# Antibody variants against a MoaD/ThiS family protein

Target, a MoaD/ThiS family protein from a Chloroflexota bacterium: MAKVFVPALMRKLSNEEPVVDIPGKTLREVVNNLDDAYPGMKDLIIENGRVRPGLALAVDGVMSATGLMAKVPEDGEVHILPAIGGG

Starting antibody Fv, numbered sequentially along each chain: VH: EVQLVQSGAELKKPGESLKISCKASGYDVLRSYIVWVRQMPGEGLEWMGSIHLLISLIRYSLSFEGRVTFSVDKSTTTAYLQWSSLKVSDSAIYYCARRQNLRGGHYIFDPWGQGTLVTVSS VL: DIVMTQSPSSLSASVGDRVTITCRASQSIDDNLNWYQQKPGKAPKVLIYAADKLQSGIPSRFSGSGSGSHFTLTISSLQPEDFATYYCQEYDDDGRFTFGQGTKVEIK

The predicted pose of the binder on its target:
Amino acid sequence: MAKVFVPALMRKLSNEEPVVDIPGKTLREVVNNLDDAYPGMKDLIIENGRVRPGLALAVDGVMSATGLMAKVPEDGEVHILPAIGGG
Amino acid sequence: EVQLVQSGAELKKPGESLKISCKASGYDVLRSYIVWVRQMPGEGLEWMGSIHLLISLIRYSLSFEGRVTFSVDKSTTTAYLQWSSLKVSDSAIYYCARRQNLRGGHYIFDPWGQGTLVTVSS
Amino acid sequence: DIVMTQSPSSLSASVGDRVTITCRASQSIDDNLNWYQQKPGKAPKVLIYAADKLQSGIPSRFSGSGSGSHFTLTISSLQPEDFATYYCQEYDDDGRFTFGQGTKVEIK
């Protein structure tokens, strides 16, 4: 299972848990399984089939360059982070 | 037992406001979505939008955005559908349903409320 | 904006008939398609989800097939309780939904 680090703005959906264990081999699978466990999470992350503007996903500390297709190791860490404005 | 119970039938005139309700029980209601679906007389089903009861995250169908308002009362696990000014063309049956998440990012509407008949006539 | 088109709009059939209903999407939706049944005066209920998966409690005479933009619902041997209106429904990753216009199955 991956450890998913939930940002403060989304923690109402995870019962204030900052880290949750979610299965998945890609970021898309992890996001879908996260929403299965905590309905509403996907709508906070996904817009037009992509990660919402203003968020970034990192796998084991590396920002995803391939978006939702990025691979997630079995014991990997997924961080959902606010993106820094100003490009 | 999972249940969605809707408020009773309404007979209204054009220009009047209306708020109808959908009370949900028997599951983790706050951590899920309620959807609204319109069915005009003799016609098909139209998804109007969704609301998440806990965080009040709303998504309207493009056809209904600006025409209706969704709201919730978390303490009574009740979703509301509201019009500020009814039209004759709003005459329909309005259903609420639970949006259920299935594995692999799939969704269904199950169960449904019994429907609320709204009749708007002068 | 995805348009979902069902055919036929209505059909008449006898008990025991094989019935096939089609649903076409204006663009590919993978397997993000459900089928619902609605009897007169009642709320809809789901029959098939994810294009081809039978919902719990639904008789095995119902089946779904297809992916991409062309989908079918089949009733292998029509029963008296199957006279109803059938709707396909698509959804996307944004949690938006579109129903087909419906297919009414009537007794012959």

All structures and reported effects come from computational prediction, not measurement.

## The heavy-chain loops

Problem: Prefixes H: and L: mark the antibody's heavy and light chains; unprefixed residues are the target's. H:Leu54 in CDR-H2 rests against Lys12, and H:Gly104 in CDR-H3 grazes Asn32 and Asp36. What is the predicted binding outcome of H:L54N/H:G104Y?

Solution: A large reduction from the starting design. The variant cannot be placed confidently on the target, so contacts offer no explanation.

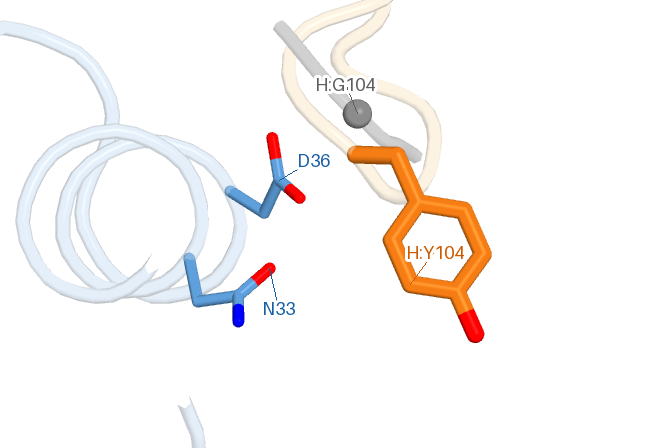
H:G104Y near Asn33 and Asp36, with the old side chain gray, the new one orange and target residues blue. The close-ups each come from a single predicted structure, whose polar contacts are dashed; the description keeps to bonds found in a majority of the models.

Problem: H:Tyr33 in CDR-H1 lies against Gly40 and hydrogen-bonds to Asp43. Does H:Y33V improve predicted binding over the starting design?

Solution: Yes, and it is carried forward. Valine only brushes Pro39 and Gly40. H:Asn101 now packs against Asp35, while H:Arg99 loses its salt bridge there. Removing the ring may let the neighboring loops settle better.

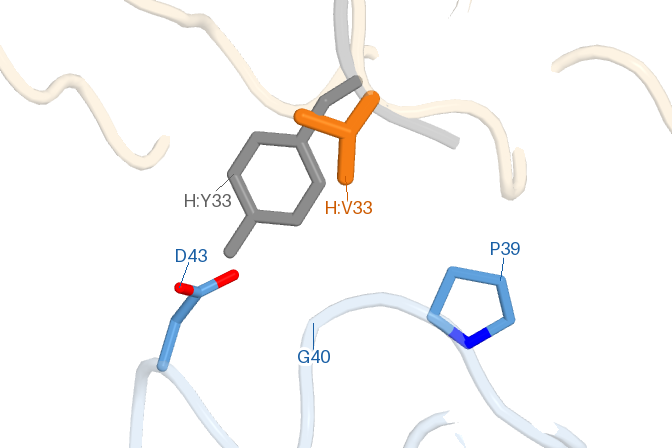
H:Y33V with Pro39, Gly40 and Asp43.

Problem: H:Leu54 contacts Lys12, and H:Gly104 skims Asn32 and Asn33. True or false: relative to the best design so far, H:L54V/H:G104R is predicted to favor binding.

Solution: False; it strongly disfavors it. Valine still meets Lys12, and the backbone of H:Arg104 hydrogen-bonds to Asp36. The contacts do not explain the loss, and neither edit can be singled out.

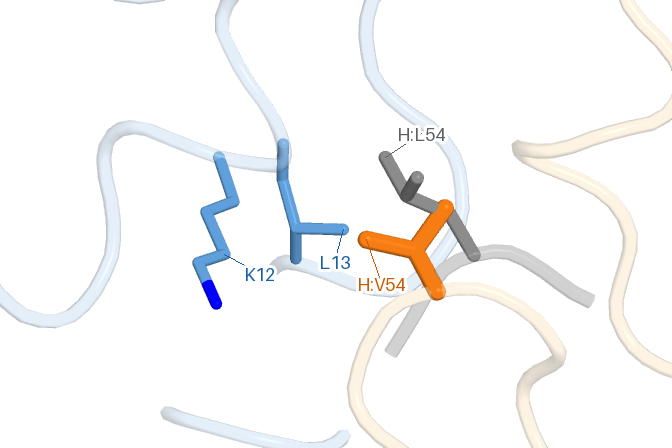
H:L54V beside Lys12 and Leu13.

Problem: H:Asn101 in CDR-H3 packs against helix residues Asp35 and Asp36, hydrogen-bonding to the side chain and backbone of Asp35. State whether H:N101R is favorable or unfavorable for predicted binding.

Solution: Very unfavorable, with no reliable binding pose. Despite its complementary charge, arginine is probably too long to replace a compact amide here.

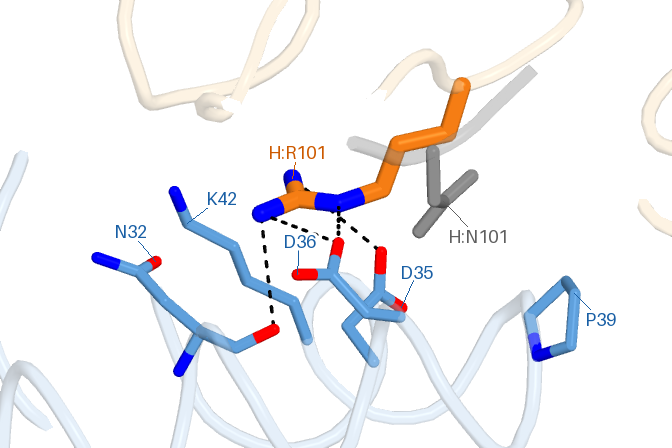
H:N101R among Asn32, Asp35, Asp36, Pro39 and Lys42.

## The CDR-H3 tip and the light chain

Problem: H:Leu102 lightly touches Asp36, and L:Gln55 in CDR-L2 has no lasting target contact. How does H:L102R/L:Q55E affect predicted binding?

Solution: It brings a large improvement, and both edits are kept. Neither residue gains a contact, but H:Asn101 trades its packing and backbone bond with Asp35 for a hydrogen bond to Asp36. H:Arg31 bonds to Asn15, and H:Leu57 reaches Leu44. Positive charge near the acidic helix may help, though the edits' contributions cannot be separated.

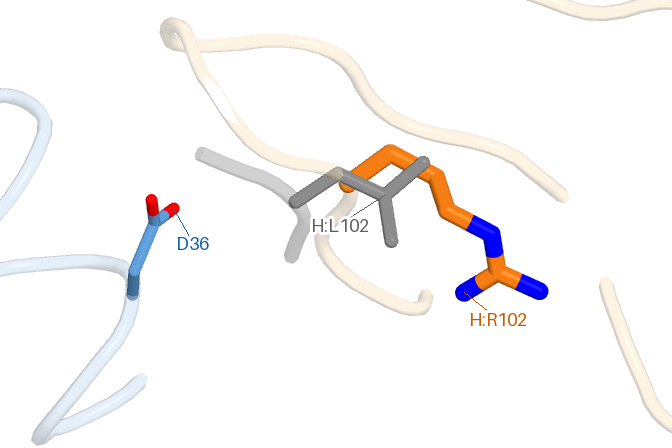
H:L102R near Asp36.

Problem: H:Arg103 just reaches Asp36. Compared with the best design so far, does H:R103K improve predicted binding?

Solution: No, binding is on a par, and arginine stays. Lysine makes no persistent contact, suggesting that the arginine's light touch contributes little.

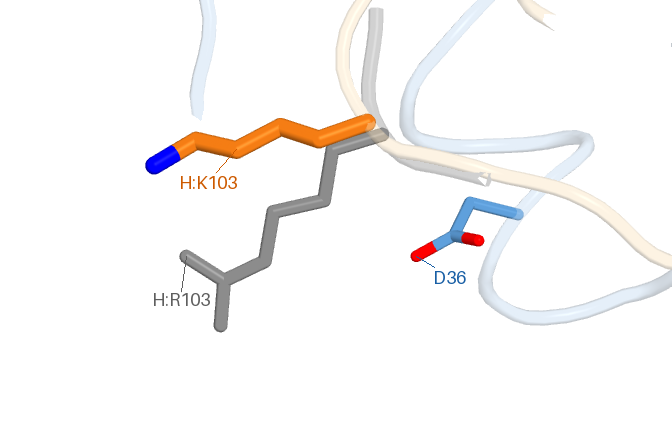
H:R103K near Asp36.

Problem: L:Asp94 in CDR-L3 packs against loop residues Glu47 and Asn48 and hydrogen-bonds to the backbones of Asn48 and Gly49. True or false: L:D94E is expected to favor binding.

Solution: False; it disfavors it. Glutamate loses the Gly49 bond, and neighboring L:Asp93 loses its salt bridge and packing with Lys42, which H:Tyr107 now contacts. The extra methylene seems to disturb the loop's fit.

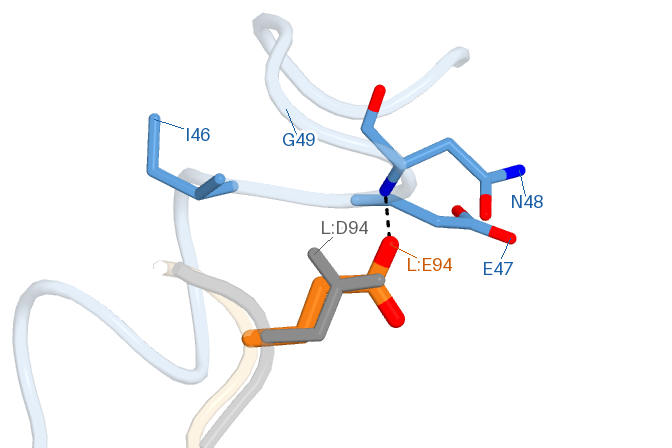
L:D94E beside Ile46, Glu47, Asn48 and Gly49.

Problem: H:Arg103 grazes Asp36, while H:Gly105 brushes Asn32 and Lys42. State whether H:R103K/H:G105L is favorable or unfavorable for predicted binding.

Solution: Strongly unfavorable. Lysine again makes no lasting contact, and leucine presses against Asn32. Since H:R103K alone is neutral, leucine is the likely cause, perhaps because the loop needs glycine's small size or flexibility.

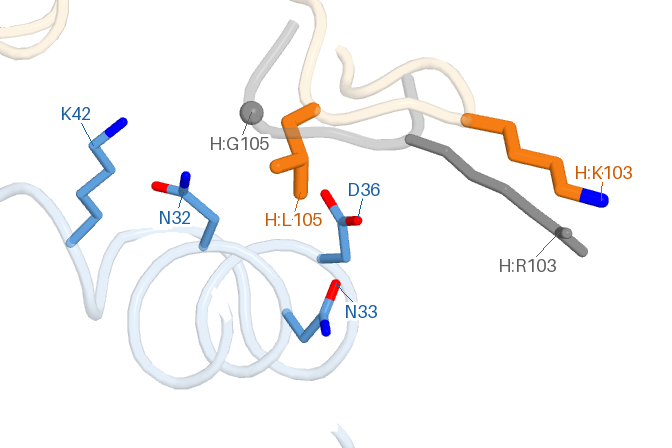
H:G105L and H:R103K with Asn32, Asn33, Asp36 and Lys42.

Problem: Neither H:Ile58 in CDR-H2 nor H:His106 in CDR-H3 consistently touches the target. What is the predicted outcome of H:I58T/H:H106K?

Solution: An improvement, and both edits join the best design so far. The new residues also stay out of contact, but the backbones of H:Gly104 and H:Gly105 now hydrogen-bond to Asp36, while H:Arg31 releases Asn15. The pair may act indirectly by repositioning CDR-H3.

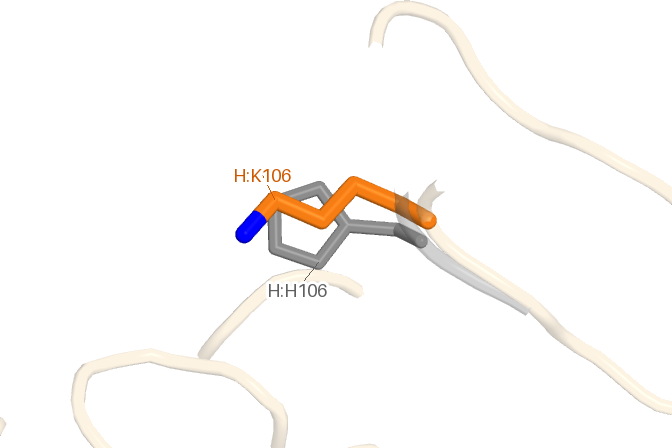
H:H106K, with no target residue near enough to draw.

## Around Asp36 and Asp43

Problem: H:Gly105 hydrogen-bonds to Asp36 through its backbone. Does H:G105R improve predicted binding over the best design so far?

Solution: No, binding declines sharply. Arginine keeps that bond and packs against Asn32, but sits near the positive Lys42; H:Arg59 also approaches Arg52. Repulsion may contribute, but the loss with uncharged leucine points to bulk as a shared problem.

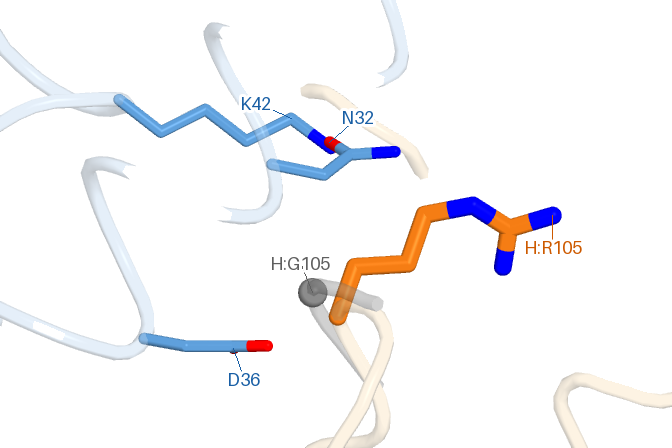
H:G105R with Asn32, Asp36 and Lys42.

Problem: H:Asn101 hydrogen-bonds to Asp35 and Asp36 and packs against the latter. True or false: H:N101Y is predicted to favor binding.

Solution: False; it heavily disfavors it. Tyrosine still lies against Asp36 but bonds to Asn32 and Asn33 instead. Both glycine bonds to Asp36 disappear, as does H:Leu54's contact with Lys12. The ring probably pushes the loop out of place.

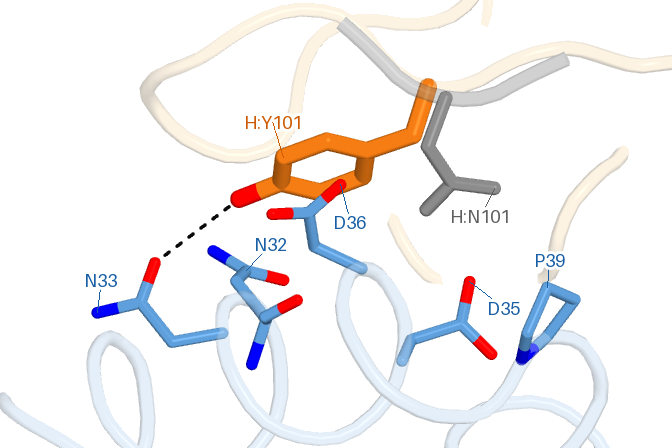
H:N101Y among Asn32, Asn33, Asp35, Asp36 and Pro39.

Problem: H:Val33 skims Asp43, and H:Thr58 makes no regular contact. State whether H:V33Y/H:T58I, restoring both starting residues, is favorable or unfavorable for predicted binding.

Solution: Unfavorable. Tyrosine regains its contacts with Gly40 and Asp43, but H:Ile55 loses Lys12 and L:Asp94 loses Glu47. This agrees with the earlier preference for valine, although position 58 may contribute too.

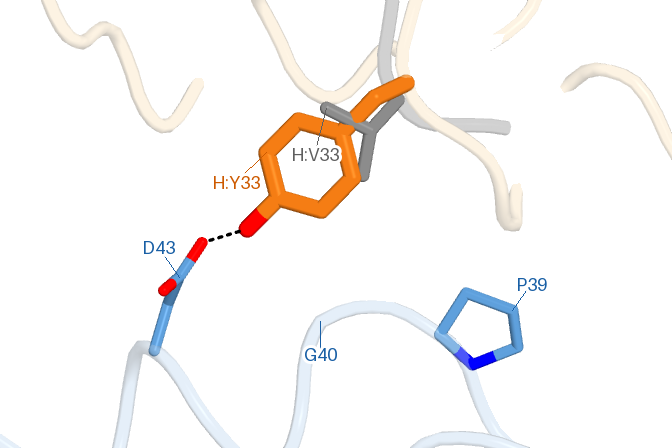
H:V33Y with Pro39, Gly40 and Asp43.

## Lys12 and the acidic residues

Problem: H:Leu54 rests on Lys12, while L:Asp94 engages Glu47, Asn48 and Gly49. What is the predicted binding outcome of H:L54Y/L:D94N?

Solution: A reduction. Tyrosine still packs against Lys12, and asparagine keeps both backbone hydrogen bonds but loses the packing with Glu47. Either the larger ring or the lost charge could be responsible.

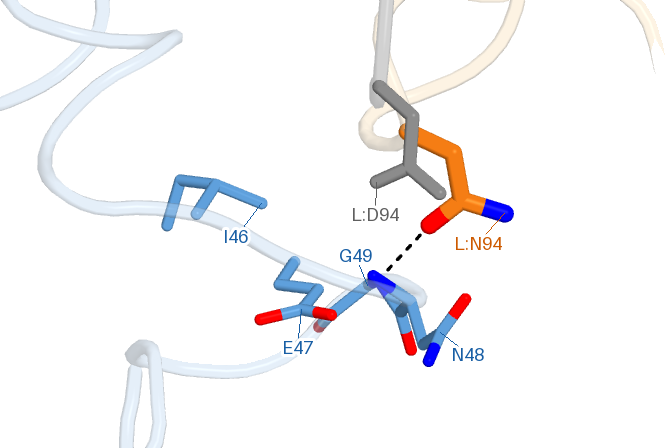
L:D94N beside Ile46, Glu47, Asn48 and Gly49.

Problem: H:Leu54 contacts Lys12, and H:Arg59 in CDR-H2 forms a salt bridge with Asp43. Does H:L54M/H:R59Y improve predicted binding?

Solution: No, binding declines. Methionine maintains the Lys12 contact, while tyrosine packs against and hydrogen-bonds to Asp43. Contacts around Lys42 also rearrange. Losing the salt bridge is a plausible cost, but methionine may share the blame.

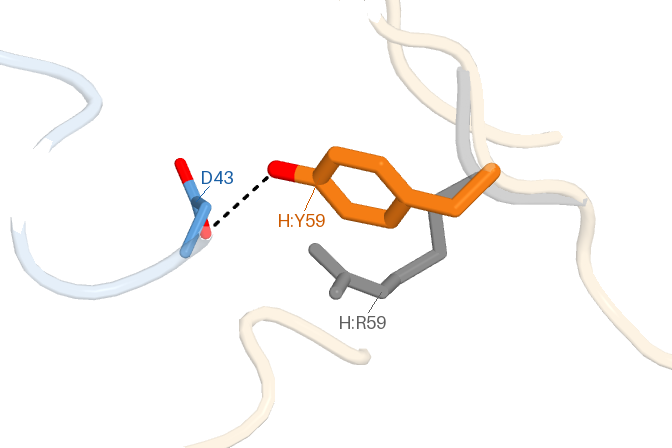
H:R59Y beside Asp43.

Problem: The amide of H:Asn101 hydrogen-bonds to Asp35 and Asp36. True or false: relative to the best design so far, H:N101D is expected to favor binding.

Solution: False; it strongly disfavors it. Aspartate puts negative charge beside both carboxylates and loses the hydrogen bonds, and both glycines release Asp36. Size alone seems insufficient: this site apparently needs a compact hydrogen-bond donor.

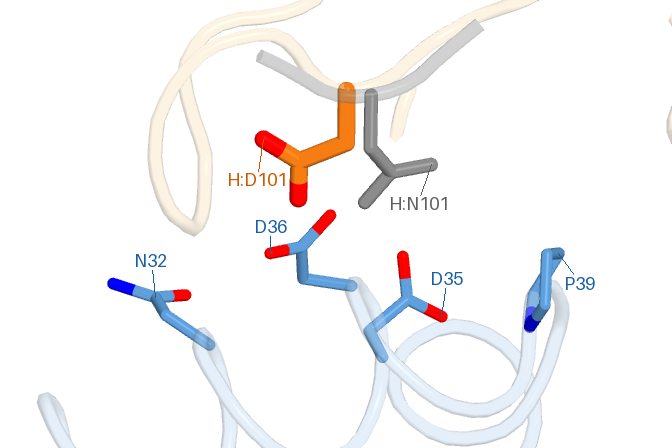
H:N101D among Asn32, Asp35, Asp36 and Pro39.

Problem: H:Arg99 in CDR-H3 now forms a salt bridge with Asp43, and L:Asp94 bonds to the backbones of Asn48 and Gly49. State whether H:R99Q/L:D94L is favorable or unfavorable for predicted binding.

Solution: Highly unfavorable, and the complex cannot be modelled with confidence. Glutamine cannot form a salt bridge, and leucine's side chain cannot hydrogen-bond, so either change might matter.

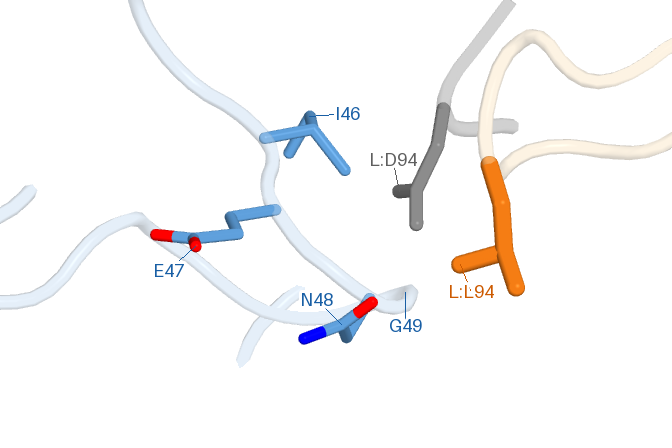
L:D94L with Ile46, Glu47, Asn48 and Gly49.

Problem: H:Leu54 packs against Lys12. What is the predicted outcome of H:L54N alone?

Solution: A reduction. Asparagine hardly reaches Lys12; leucine probably suits lysine's hydrocarbon stem better. The loss is smaller than with H:L54N/H:G104Y, hinting that tyrosine adds a cost there, although the parent designs differ.

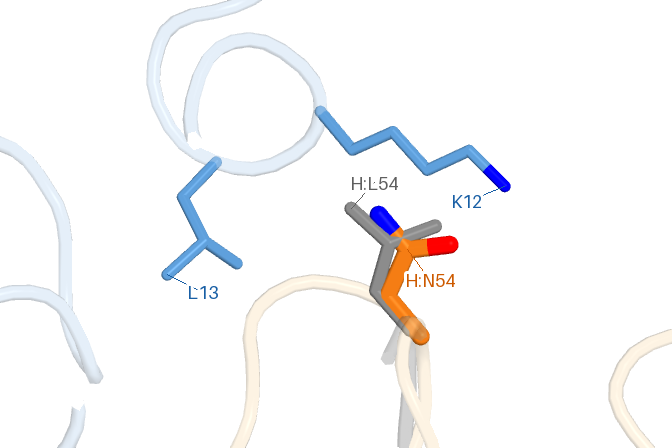
H:L54N beside Lys12 and Leu13.

Problem: H:Arg103 lightly touches Asp36. Does H:R103I improve predicted binding over the best design so far?

Solution: No, binding is about level, and the edit is not kept. Isoleucine also grazes Asp36. With lysine tolerated too, neither charge nor exact shape appears important here.

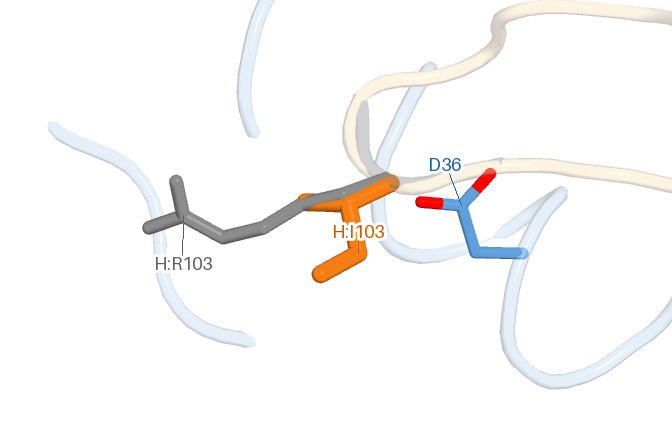
H:R103I near Asp36.

## What this target wants from a binder

The best design overall carries H:Y33V/H:I58T/H:L102R/H:H106K/L:Q55E. It has a confidently modelled interface and far better predicted binding than the start.

Final sequence: VH: EVQLVQSGAELKKPGESLKISCKASGYDVLRSVIVWVRQMPGEGLEWMGSIHLLISLTRYSLSFEGRVTFSVDKSTTTAYLQWSSLKVSDSAIYYCARRQNRRGGKYIFDPWGQGTLVTVSS VL: DIVMTQSPSSLSASVGDRVTITCRASQSIDDNLNWYQQKPGKAPKVLIYAADKLESGIPSRFSGSGSGSHFTLTISSLQPEDFATYYCQEYDDDGRFTFGQGTKVEIK

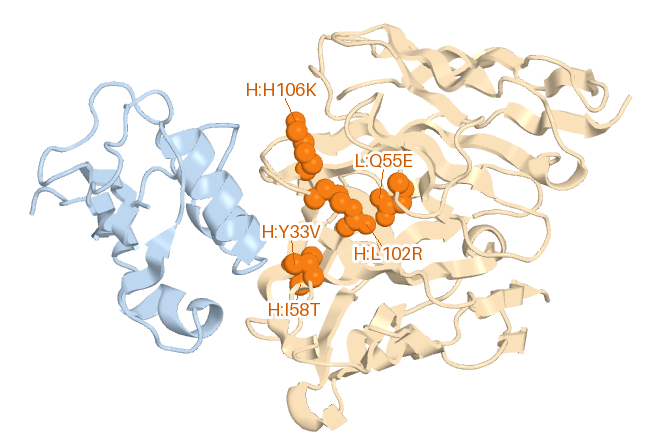
The final complex, with the target pale blue, the binder pale orange and side chains that differ from the start as orange spheres.

At the helix bearing Asp35 and Asp36, the predictions favor hydrogen-bond donors that take little room: asparagine at H:101 and the backbones of glycines at H:104 and H:105. H:Tyr107 adds a bond to Asp35. The basic H:Arg102 and H:Lys106 accompany gains, though only in paired edits, while H:103 is tolerant.

Elsewhere, the favored design lays aliphatic H:Leu54, H:Ile55 and H:Leu57 across Lys12, Leu13 and Leu44, with H:Arg31 and H:His52 engaging Ala37 through Pro39. H:Arg59 and H:Arg99 pair with Asp43, and L:Asp93 pairs with Arg28 and Lys42. A short aspartate at L:94 suits the backbone of Asn48 and Gly49, and valine is preferred to tyrosine at H:33.

The predictions argue against bulk or negative charge at H:101, large side chains at H:105 and possibly H:104, asparagine at H:54, and lengthening L:Asp94.